# Designing an antibody Fv against 4a-hydroxytetrahydrobiopterin dehydratase

The target is a bacterial 4a-hydroxytetrahydrobiopterin dehydratase: MDISKLTNSEITEELKNRLQHWKLIENKLQASFKLTSFAESLTLIAQIGTISEKLDHHAEIWNLYDQVTLSVWSHDAGGITERDLEFAQQATSAYQAIAGRGQAYQSQTTTSPPESA

The starting Fv, with heavy (H:) and light (L:) chains each numbered sequentially: VH: QVQLVQSGAEVKKPGSSVKVSCKASGGTLNHYLISWVRQAPGQGLEWMGGIVIVFGIINYAQKFQGRVTITADESTSTAYMELSSLRSEDTAVYYCARNGGVRLGNFFILTMYMLIWGQGTTVTVSS VL: QSALTQPASVSASPGQSITISCTGTSSDVGGLGFVSWYQQHPGKAPKLLIFDVSKRASGVSHRFSGSKSGNTASLTISGLQAEDEADYYCASLADGPQFVFGTGTKVTVL

A model of the two together, with the target as the first chain:
């Protein structure tokens, strides 16, 4: 069953209070995490997979070597719901267990996929 | 096909700055790693740094840290490289390059090899 | 960050095979070793030949092949042709992330 779409004010308060690594960008929650190695980034990605299945909720996962960027939103609600916030919380906790620190990156979201070589 | 078009040749005095642009034609730079590489006359290739435009993630080569600034304008799909405090040894051809990537459903992998290269911009530093 | 070591020059006659070495460290070539190779003709921008050690870029002749053992990557050009006369650079991801080119190899077709 669908969880109600949150207002921008509700989202901003949650990000400020408990999801400081995450930003609201173009109606999506986005965070960038830097690990110390490619192996650690793959470990985080595997744990994101487990979280996604547990919550029945899937993010876009972007990997550049030791960097992982996550972008999550609720298509069926047309925005951000409590499920997105729960995903973000669990993803952040997984990152902290692996790396012990994180950085939020300012980003501008577009939807164009990368070109293959 | 995507092509990278760079700004024209520049002649600069020591101590000044130069800003080189790199614009995609027939595509975009926004979801890619864009690298800057230079080559002094008769010398090899030297990586200066790169940017993932959509995320604003920038990495500089340690040699150029503090003198190079890499920026981008997502709305025009243009990357920029500015090199300050120019010296005669900064005389070189400056290239931009777009790296490749792979998409597997919701999983996107960006790579560290330089697939598409700009034509190069000659910067001459002389008094 | 030190450049990867390549021989300064290699020469051979048409039809022969040559191999260009690219030696780094356990922090770059010997690590995950995402090694790529680039061809550069005089006055031209570099062109990607090989990525991920051994994969040919689209449109690159099967005469070009790549491999790696330990801290050394290799580019092999079989059936050498006049148009193969160029400068060749390896490159690798290094810690940090940093990206490092080799010193370059001039290939001469005799």
């Amino acid at each position: 069953m669908d969880i109600s779409k949150l207002t921008n004010s509700e989202i901003t308060e949650e990000l400020k209070n408990r999801l400081q690594h995450w930003k609201l960008i173009e109606n999506k929650l986005q965070a960038s995490f830097k690990l110390t190695s490619f192996a650690e980034s793959l470990t985080l990605i595997a744990q994101i997979g487990t979280i996604s299945e547990k919550l029945d909720h899937h993010a876009e996962i972007w990997n550049l070597y030791d960097q992982v960027t996550l972008s999550v939103w609720s298509h069926d609600a047309g925005g951000i719901t409590e499920r997105d916030l729960e995903f973000a919380q669990q993803a952040t906790s997984a990152y902290q267990a692996i790396a012990g620190r994180g950085q939020a990156y300012q980003s501008q979201t577009t939807t164009s996929p990368p070109e293959s070589a | 096909q995507v092509q990278l078009v760079q700004s024209g040749a520049e002649v600069k005095k020591p101590g000044s700055s130069v800003k080189v642009s790199c614009k995609a034609s027939g595509g975009t730079l926004n979801h890619y790693l864009i690298s800057w590489v230079r080559q002094a006359p008769g010398q090899g290739l030297e990586w200066m740094g790169g940017i993932v435009i959509v995320f604003g993630i920038i990495n500089y080569a340690q040699k150029f840290q503090g003198r190079v600034t890499i920026t981008a304008d997502e709305s025009t799909s243009t990357a920029y490289m500015e090199l300050s405090s120019l010296r005669s040894e900064d005389t070189a051809v400056y290239y931009c390059a777009r790296n490749g990537g792979v998409r597997l459903g919701n999983f996107f992998i960006l790579t560290m090899y330089m697939l598409i290269w700009g034509q190069g911009t000659t910067v001459t530093v002389s008094s | 960050q030190s450049a990867l070591t390549q021989p300064a020059s290699v020469s051979a006659s048409p039809g022969q095979s040559i191999t260009i070495s690219c030696t780094g460290t356990s922090s770059d070539v010997g690590g995950l070793g995402f090694v790529s190779w680039y061809q550069q003709h005089p006055g031209k921008a570099p062109k990607l030949l090989i990525f991920d050690v051994s994969k040919r870029a689209s449109g690159v002749s099967h005469r070009f092949s790549g491999s790696k053992s330990g801290n050394t990557a290799s580019l092999t050009i079989s059936g050498l042709q006049a148009e193969d006369e160029a400068d060749y650079y390896c490159a690798s991801l290094a810690d940090g992330p940093q990206f490092v080119f080799g010193t370059g190899t001039k290939v001469t077709v005799l």

All structures and binding effects described here are inferred by computation, not observed in experiments.

## L:D95S

What happens when serine replaces L:Asp95 in CDR-L3?

Prediction: L:D95S is predicted to be harmless, but no real help. The aspartate has no steady contact with the target, whereas the serine hydrogen-bonds to target Asp66. The pose shifts, so that the L:Gly96 backbone also bonds to Asp66, H:Ile57 meets target Thr69 and L:Pro97 meets target Leu64, while L:Leu32 leaves target Tyr65. These changes seem to balance out, and the starting design remains the reference, the best so far on which each variant is built.

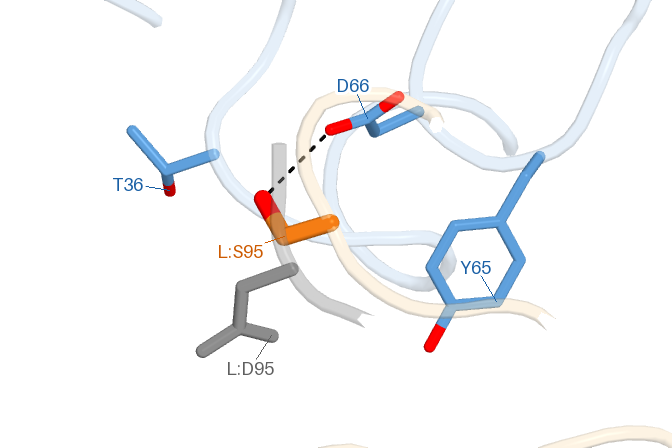
L:D95S near target Thr36, Tyr65 and Asp66, with the old binder laid onto the new pose, the old side chain gray, the new one orange and target residues blue. In every panel, a dashed line is a polar contact in that particular model; the text counts only contacts that most of the models share.

## H:R103Y

How does tyrosine fare in place of H:Arg103 in CDR-H3?

Prediction: The H:R103Y variant is a poorer predicted binder. The arginine makes no consistent contact with the target, and the variant cannot be placed reliably, so contacts do not explain the loss. The reference keeps arginine.

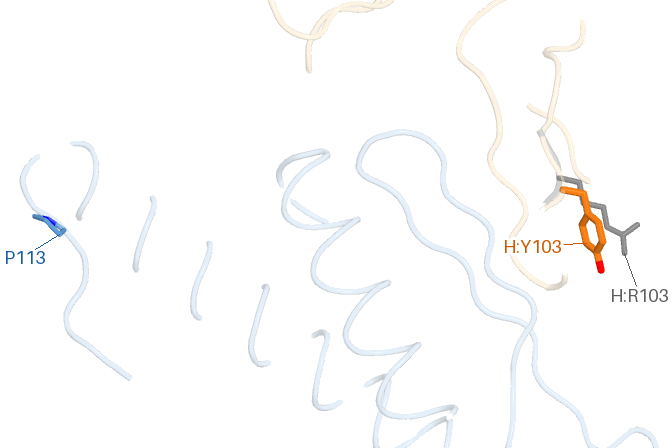
H:R103Y, shown with target Pro113.

## H:H31K and H:F108Y

What follows when H:His31 in CDR-H1 becomes lysine and H:Phe108 in CDR-H3 becomes tyrosine?

Prediction: With H:H31K and H:F108Y, predicted affinity increases greatly. H:Lys31 rests against target Trp62, as the histidine does. H:Tyr108 keeps the phenylalanine's packing against target Glu60 and Trp62, along with its backbone hydrogen bonds to the target strand at Ile61 and Asn63.

The unchanged contacts leave the gain unexplained. Lysine adds a positive charge and tyrosine a hydroxyl, either of which might suit the area around the acidic Glu60, but this variant cannot separate their effects. Both replacements enter the new reference.

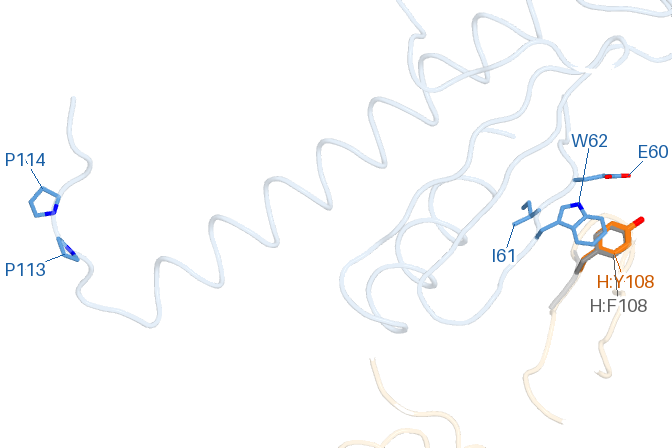
H:F108Y with target Glu60, Ile61, Trp62, Pro113 and Pro114.

## H:N106I and L:G96R

What is the effect of isoleucine at H:Asn106 in CDR-H3, together with arginine at L:Gly96 in CDR-L3?

Prediction: The pair H:N106I and L:G96R is strongly disfavored by the calculation. In the reference, both positions hydrogen-bond through their backbones, H:Asn106 to the main chain of target Ile61 and L:Gly96 to target Lys34. No trustworthy pose emerges for the variant, so its contacts are unknown. A branched isoleucine, or a long side chain in place of flexible glycine, could disturb the loop shapes those bonds need, although neither can be singled out. Both are dropped.

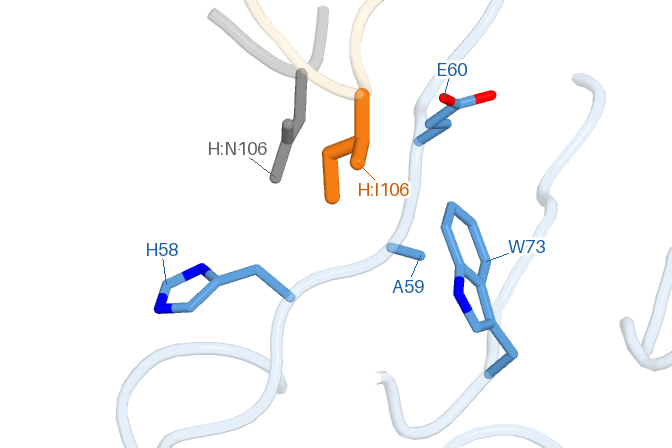
H:N106I, with the variant laid onto the earlier design's pose, near target His58, Ala59, Glu60 and Trp73.

## H:Y108Q and L:P97N

What if H:Tyr108 becomes glutamine while L:Pro97 in CDR-L3 becomes asparagine?

Prediction: The modelled interaction gets much weaker with H:Y108Q and L:P97N. Glutamine preserves the backbone bonds to target Ile61 and Asn63 and still lies against Trp62, but it gives up the packing on Glu60. L:Asn97 forms a hydrogen bond to target Asp66, which the proline only grazes, while neighboring L:Gly96 loses its bond to target Lys34. The cost may come from removing a broad aromatic face, from loosening a loop that proline stiffens, or from both. The reference is unchanged.

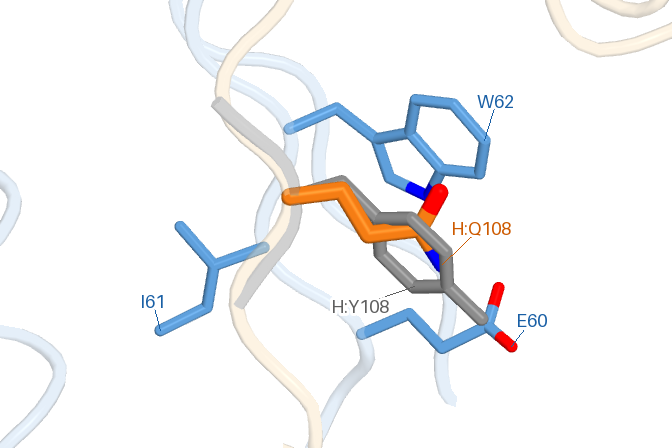
H:Y108Q beside target Glu60, Ile61 and Trp62.

## L:L93V

How does the design respond when L:Leu93 in CDR-L3 is shortened to valine?

Prediction: L:L93V is predicted to be helpful. Both side chains pack against target Tyr65, but the pose shifts with valine. L:Asp95 now touches target Ser37, and the L:Gly96 backbone gains a hydrogen bond to target Asp66. The shift also brings the negative charges of L:Asp95 and target Asp66 close together. A smaller hydrophobic side chain plausibly lets the loop settle well enough to outweigh that repulsion. This variant becomes the reference.

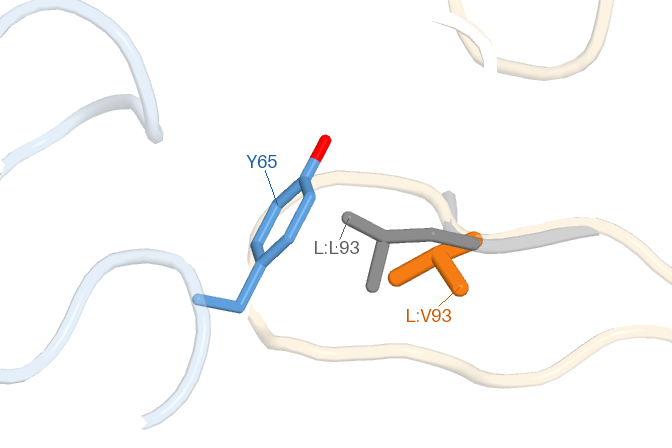
L:L93V beside target Tyr65, with the old binder laid onto the new pose.

## H:L33K

What does lysine do in place of H:Leu33 in CDR-H1?

Prediction: Predicted affinity decreases with H:L33K. Lysine lies against target Leu64 just as leucine does, but the pose moves. H:Lys31 gains a salt bridge with target Glu60, H:Ile57 reaches target Thr69, and the H:Met112 backbone bonds to target Tyr65. In exchange, H:Asn59 loses its hydrogen bond to target Gln67, and L:Asp95 moves away from target Ser37 and Asp66.

A charged residue is probably a poor partner for the nonpolar Leu64, and even a new salt bridge elsewhere does not make up the difference. Leucine stays.

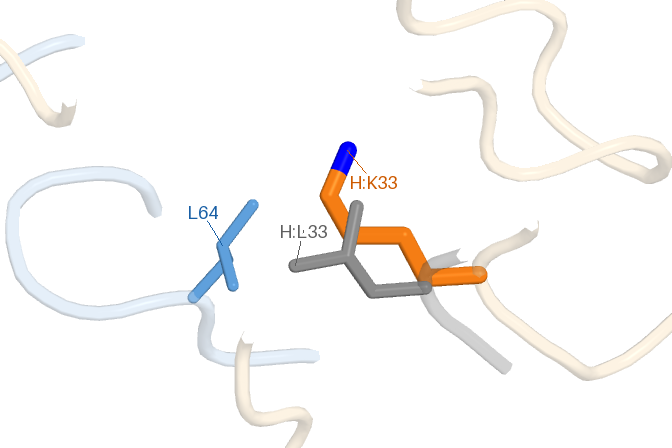
H:L33K next to target Leu64.

## H:G101L

What comes of replacing H:Gly101 in CDR-H3 with leucine?

Prediction: H:G101L gives a better predicted binder. Glycine has no lasting contact with the target, whereas leucine reaches Trp62, joining the binder side chains already gathered around that ring. Elsewhere, H:Met112 gains packing on target Tyr65, L:Pro97 on target Leu64, and the L:Gly96 backbone bonds to target Gln67. The benefit likely comes from a medium-sized aliphatic group fitting the space beside the tryptophan. H:Leu101 is carried forward in the reference.

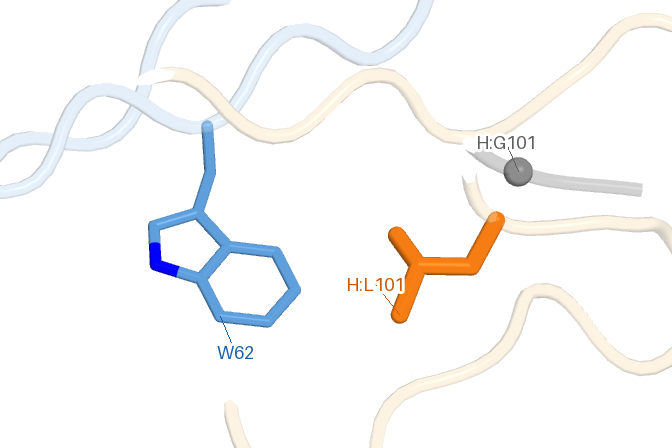
H:G101L next to target Trp62.

## H:L101W and L:P97M

What happens with tryptophan at H:Leu101 and methionine at L:Pro97?

Prediction: Together, H:L101W and L:P97M are predicted to be harmful. Each keeps its predecessor's target partners, Trp62 for H:Trp101 and Leu64 and Tyr65 for L:Met97. L:Asp95 gains a hydrogen bond to target Tyr65, but the L:Gly96 backbone loses its bonds to target Lys34 and Gln67. Removing proline may reshape CDR-L3, and tryptophan may be too bulky for its site, though their shares of the loss are unclear. Neither is kept.

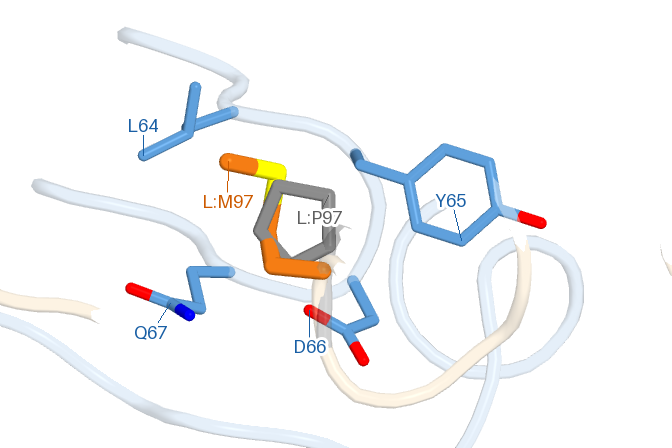
L:P97M with target Leu64, Tyr65, Asp66 and Gln67.

## H:Y108K and L:A94F

How does lysine at H:Tyr108 fare alongside phenylalanine at L:Ala94 in CDR-L3?

Prediction: The calculation disfavors H:Y108K with L:A94F. Like glutamine, lysine holds the backbone bonds to target Ile61 and Asn63 and the contact with Trp62, but it does not pack on Glu60, despite their opposite charges. L:Phe94 only brushes target Tyr65, as alanine does.

H:Ile57 gains contact with target Leu64, but H:Glu74 approaches the like-charged target Glu26, L:Asp95 leaves target Ser37, and L:Gly96 loses its bond to target Lys34. This fits a preference for a ring at H:108, although the second replacement prevents a firm conclusion. The reference stands.

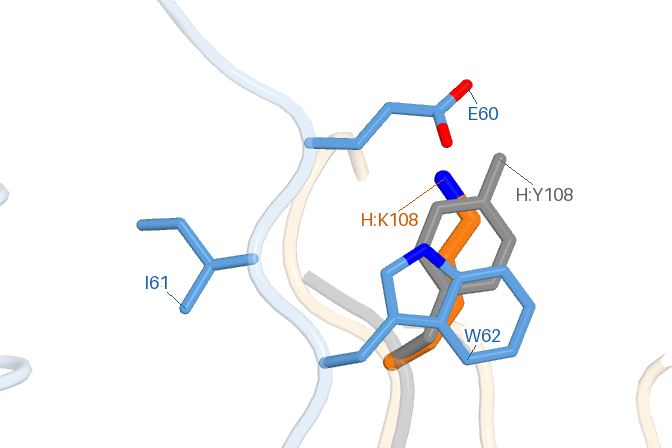
H:Y108K beside target Glu60, Ile61 and Trp62.

## H:L110W

What changes when H:Leu110 in CDR-H3 is enlarged to tryptophan?

Prediction: H:L110W leaves predicted affinity about the same. Tryptophan retains the leucine's packing against target Trp62 and Leu64 and its backbone bond to Asn63, and it also packs against Asn63. The site seems to have room for a large ring without rewarding the added contact. The reference keeps leucine.

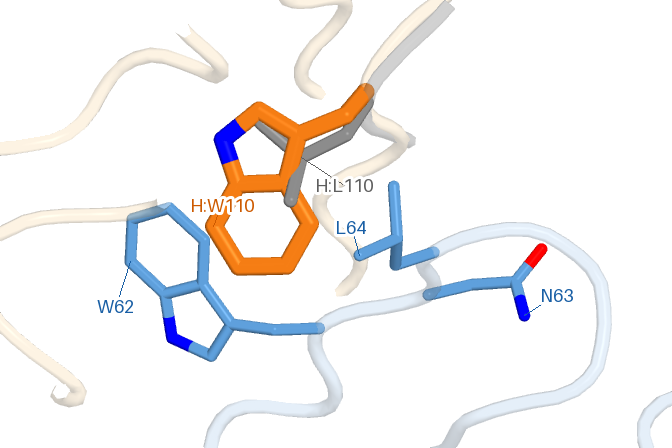
H:L110W with target Trp62, Asn63 and Leu64.

## H:Y108F

What if H:Tyr108 returns to phenylalanine?

Prediction: H:Y108F is predicted to be harmless, with no clear gain. Both rings lie against target Glu60 and Trp62, and the backbone bonds to Ile61 and Asn63 persist. The hydroxyl therefore appears dispensable. That points to H:H31K as the likelier source of the earlier large gain, though the design has since changed at other positions. Tyrosine remains in the reference.

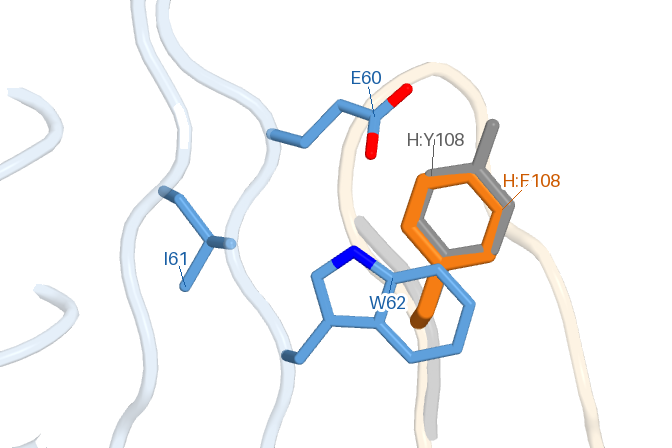
H:Y108F beside target Glu60, Ile61 and Trp62.

## H:L101Y

How does tyrosine compare with H:Leu101?

Prediction: With H:L101Y, the modelled interaction gets weaker. Tyrosine still packs against target Trp62, while H:Glu74 comes close to target Glu26, a potentially repulsive pairing. Since this replacement is made alone, it supports what the tryptophan variant only suggests: leucine seems to fit here better than a large, rigid ring. Leucine is retained.

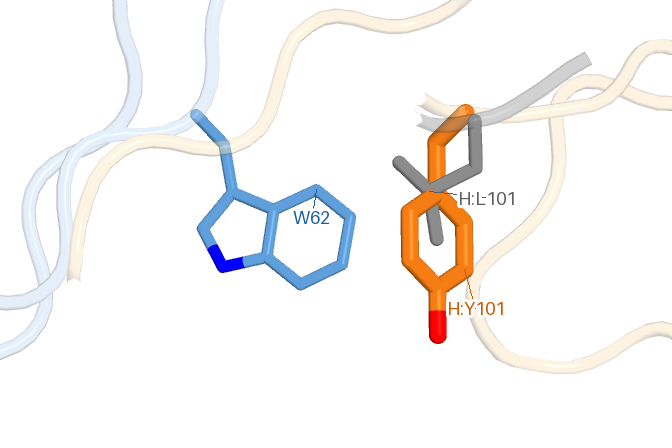
H:L101Y next to target Trp62.

## L:D95I

What is the effect of exchanging L:Asp95 for isoleucine?

Prediction: L:D95I is neither favored nor disfavored by the calculation. In the reference, the aspartate packs against target Ser37 and Tyr65 and hydrogen-bonds to the Phe38 backbone, but it sits near the negative charge of Asp66. Isoleucine makes only glancing contact with this patch. Relief from repulsion may offset the lost contacts, and the reference keeps aspartate.

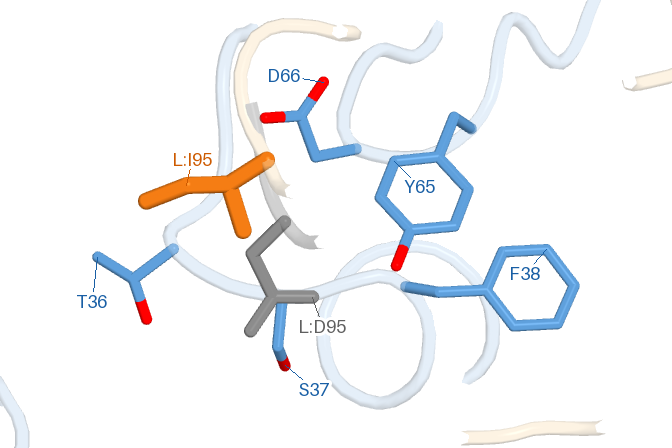
L:D95I with target Thr36, Ser37, Phe38, Tyr65 and Asp66.

## The final design

The best design overall carries H:H31K, H:G101L, H:F108Y and L:L93V. It is a far better predicted binder than the starting Fv, and its interface is modelled with confidence.

Final sequence: VH: QVQLVQSGAEVKKPGSSVKVSCKASGGTLNKYLISWVRQAPGQGLEWMGGIVIVFGIINYAQKFQGRVTITADESTSTAYMELSSLRSEDTAVYYCARNGLVRLGNFYILTMYMLIWGQGTTVTVSS VL: QSALTQPASVSASPGQSITISCTGTSSDVGGLGFVSWYQQHPGKAPKLLIFDVSKRASGVSHRFSGSKSGNTASLTISGLQAEDEADYYCASVADGPQFVFGTGTKVTVL

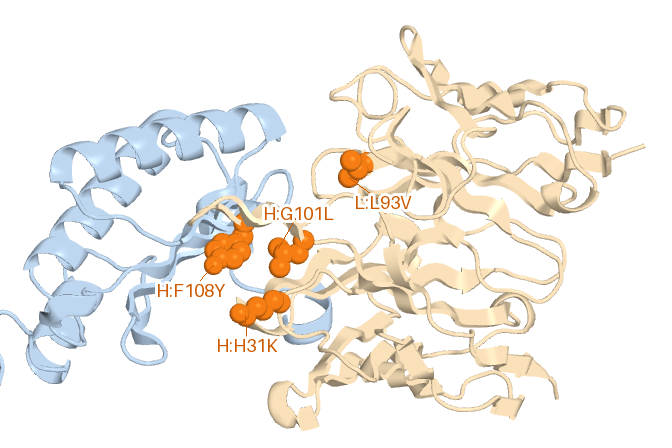
The whole final complex, with the target pale blue, the binder pale orange and the side chains that differ from the start as orange spheres.

## What does this target want from a binder?

The predictions favor a CDR-H3 that pairs with the target strand at Ile61 and Asn63 through the backbones of H:Asn106, H:Tyr108 and H:Leu110, while H:Phe107 covers target Ile45. Around target Trp62, where H:Phe55 also packs, they favor leucine at H:101, probably lysine at H:31, and either phenylalanine or tyrosine at H:108. H:110 accepts leucine or tryptophan.

Beside target Leu64 and Tyr65, they favor modest hydrophobic side chains, namely leucine at H:33 and valine at L:93. L:Gly96 and L:Pro97 seem worth preserving, since the glycine's backbone bonds to target Lys34, Asp66 and Gln67, and the Lys34 bond disappears in several poorer predicted binders. L:95 is tolerant of change.

The calculations disfavor lysine at H:33 and tyrosine at H:101 or H:103. On the less certain evidence of paired replacements, they also argue against glutamine or lysine at H:108, tryptophan at H:101, isoleucine at H:106, phenylalanine at L:94, and replacing the glycine or proline of CDR-L3.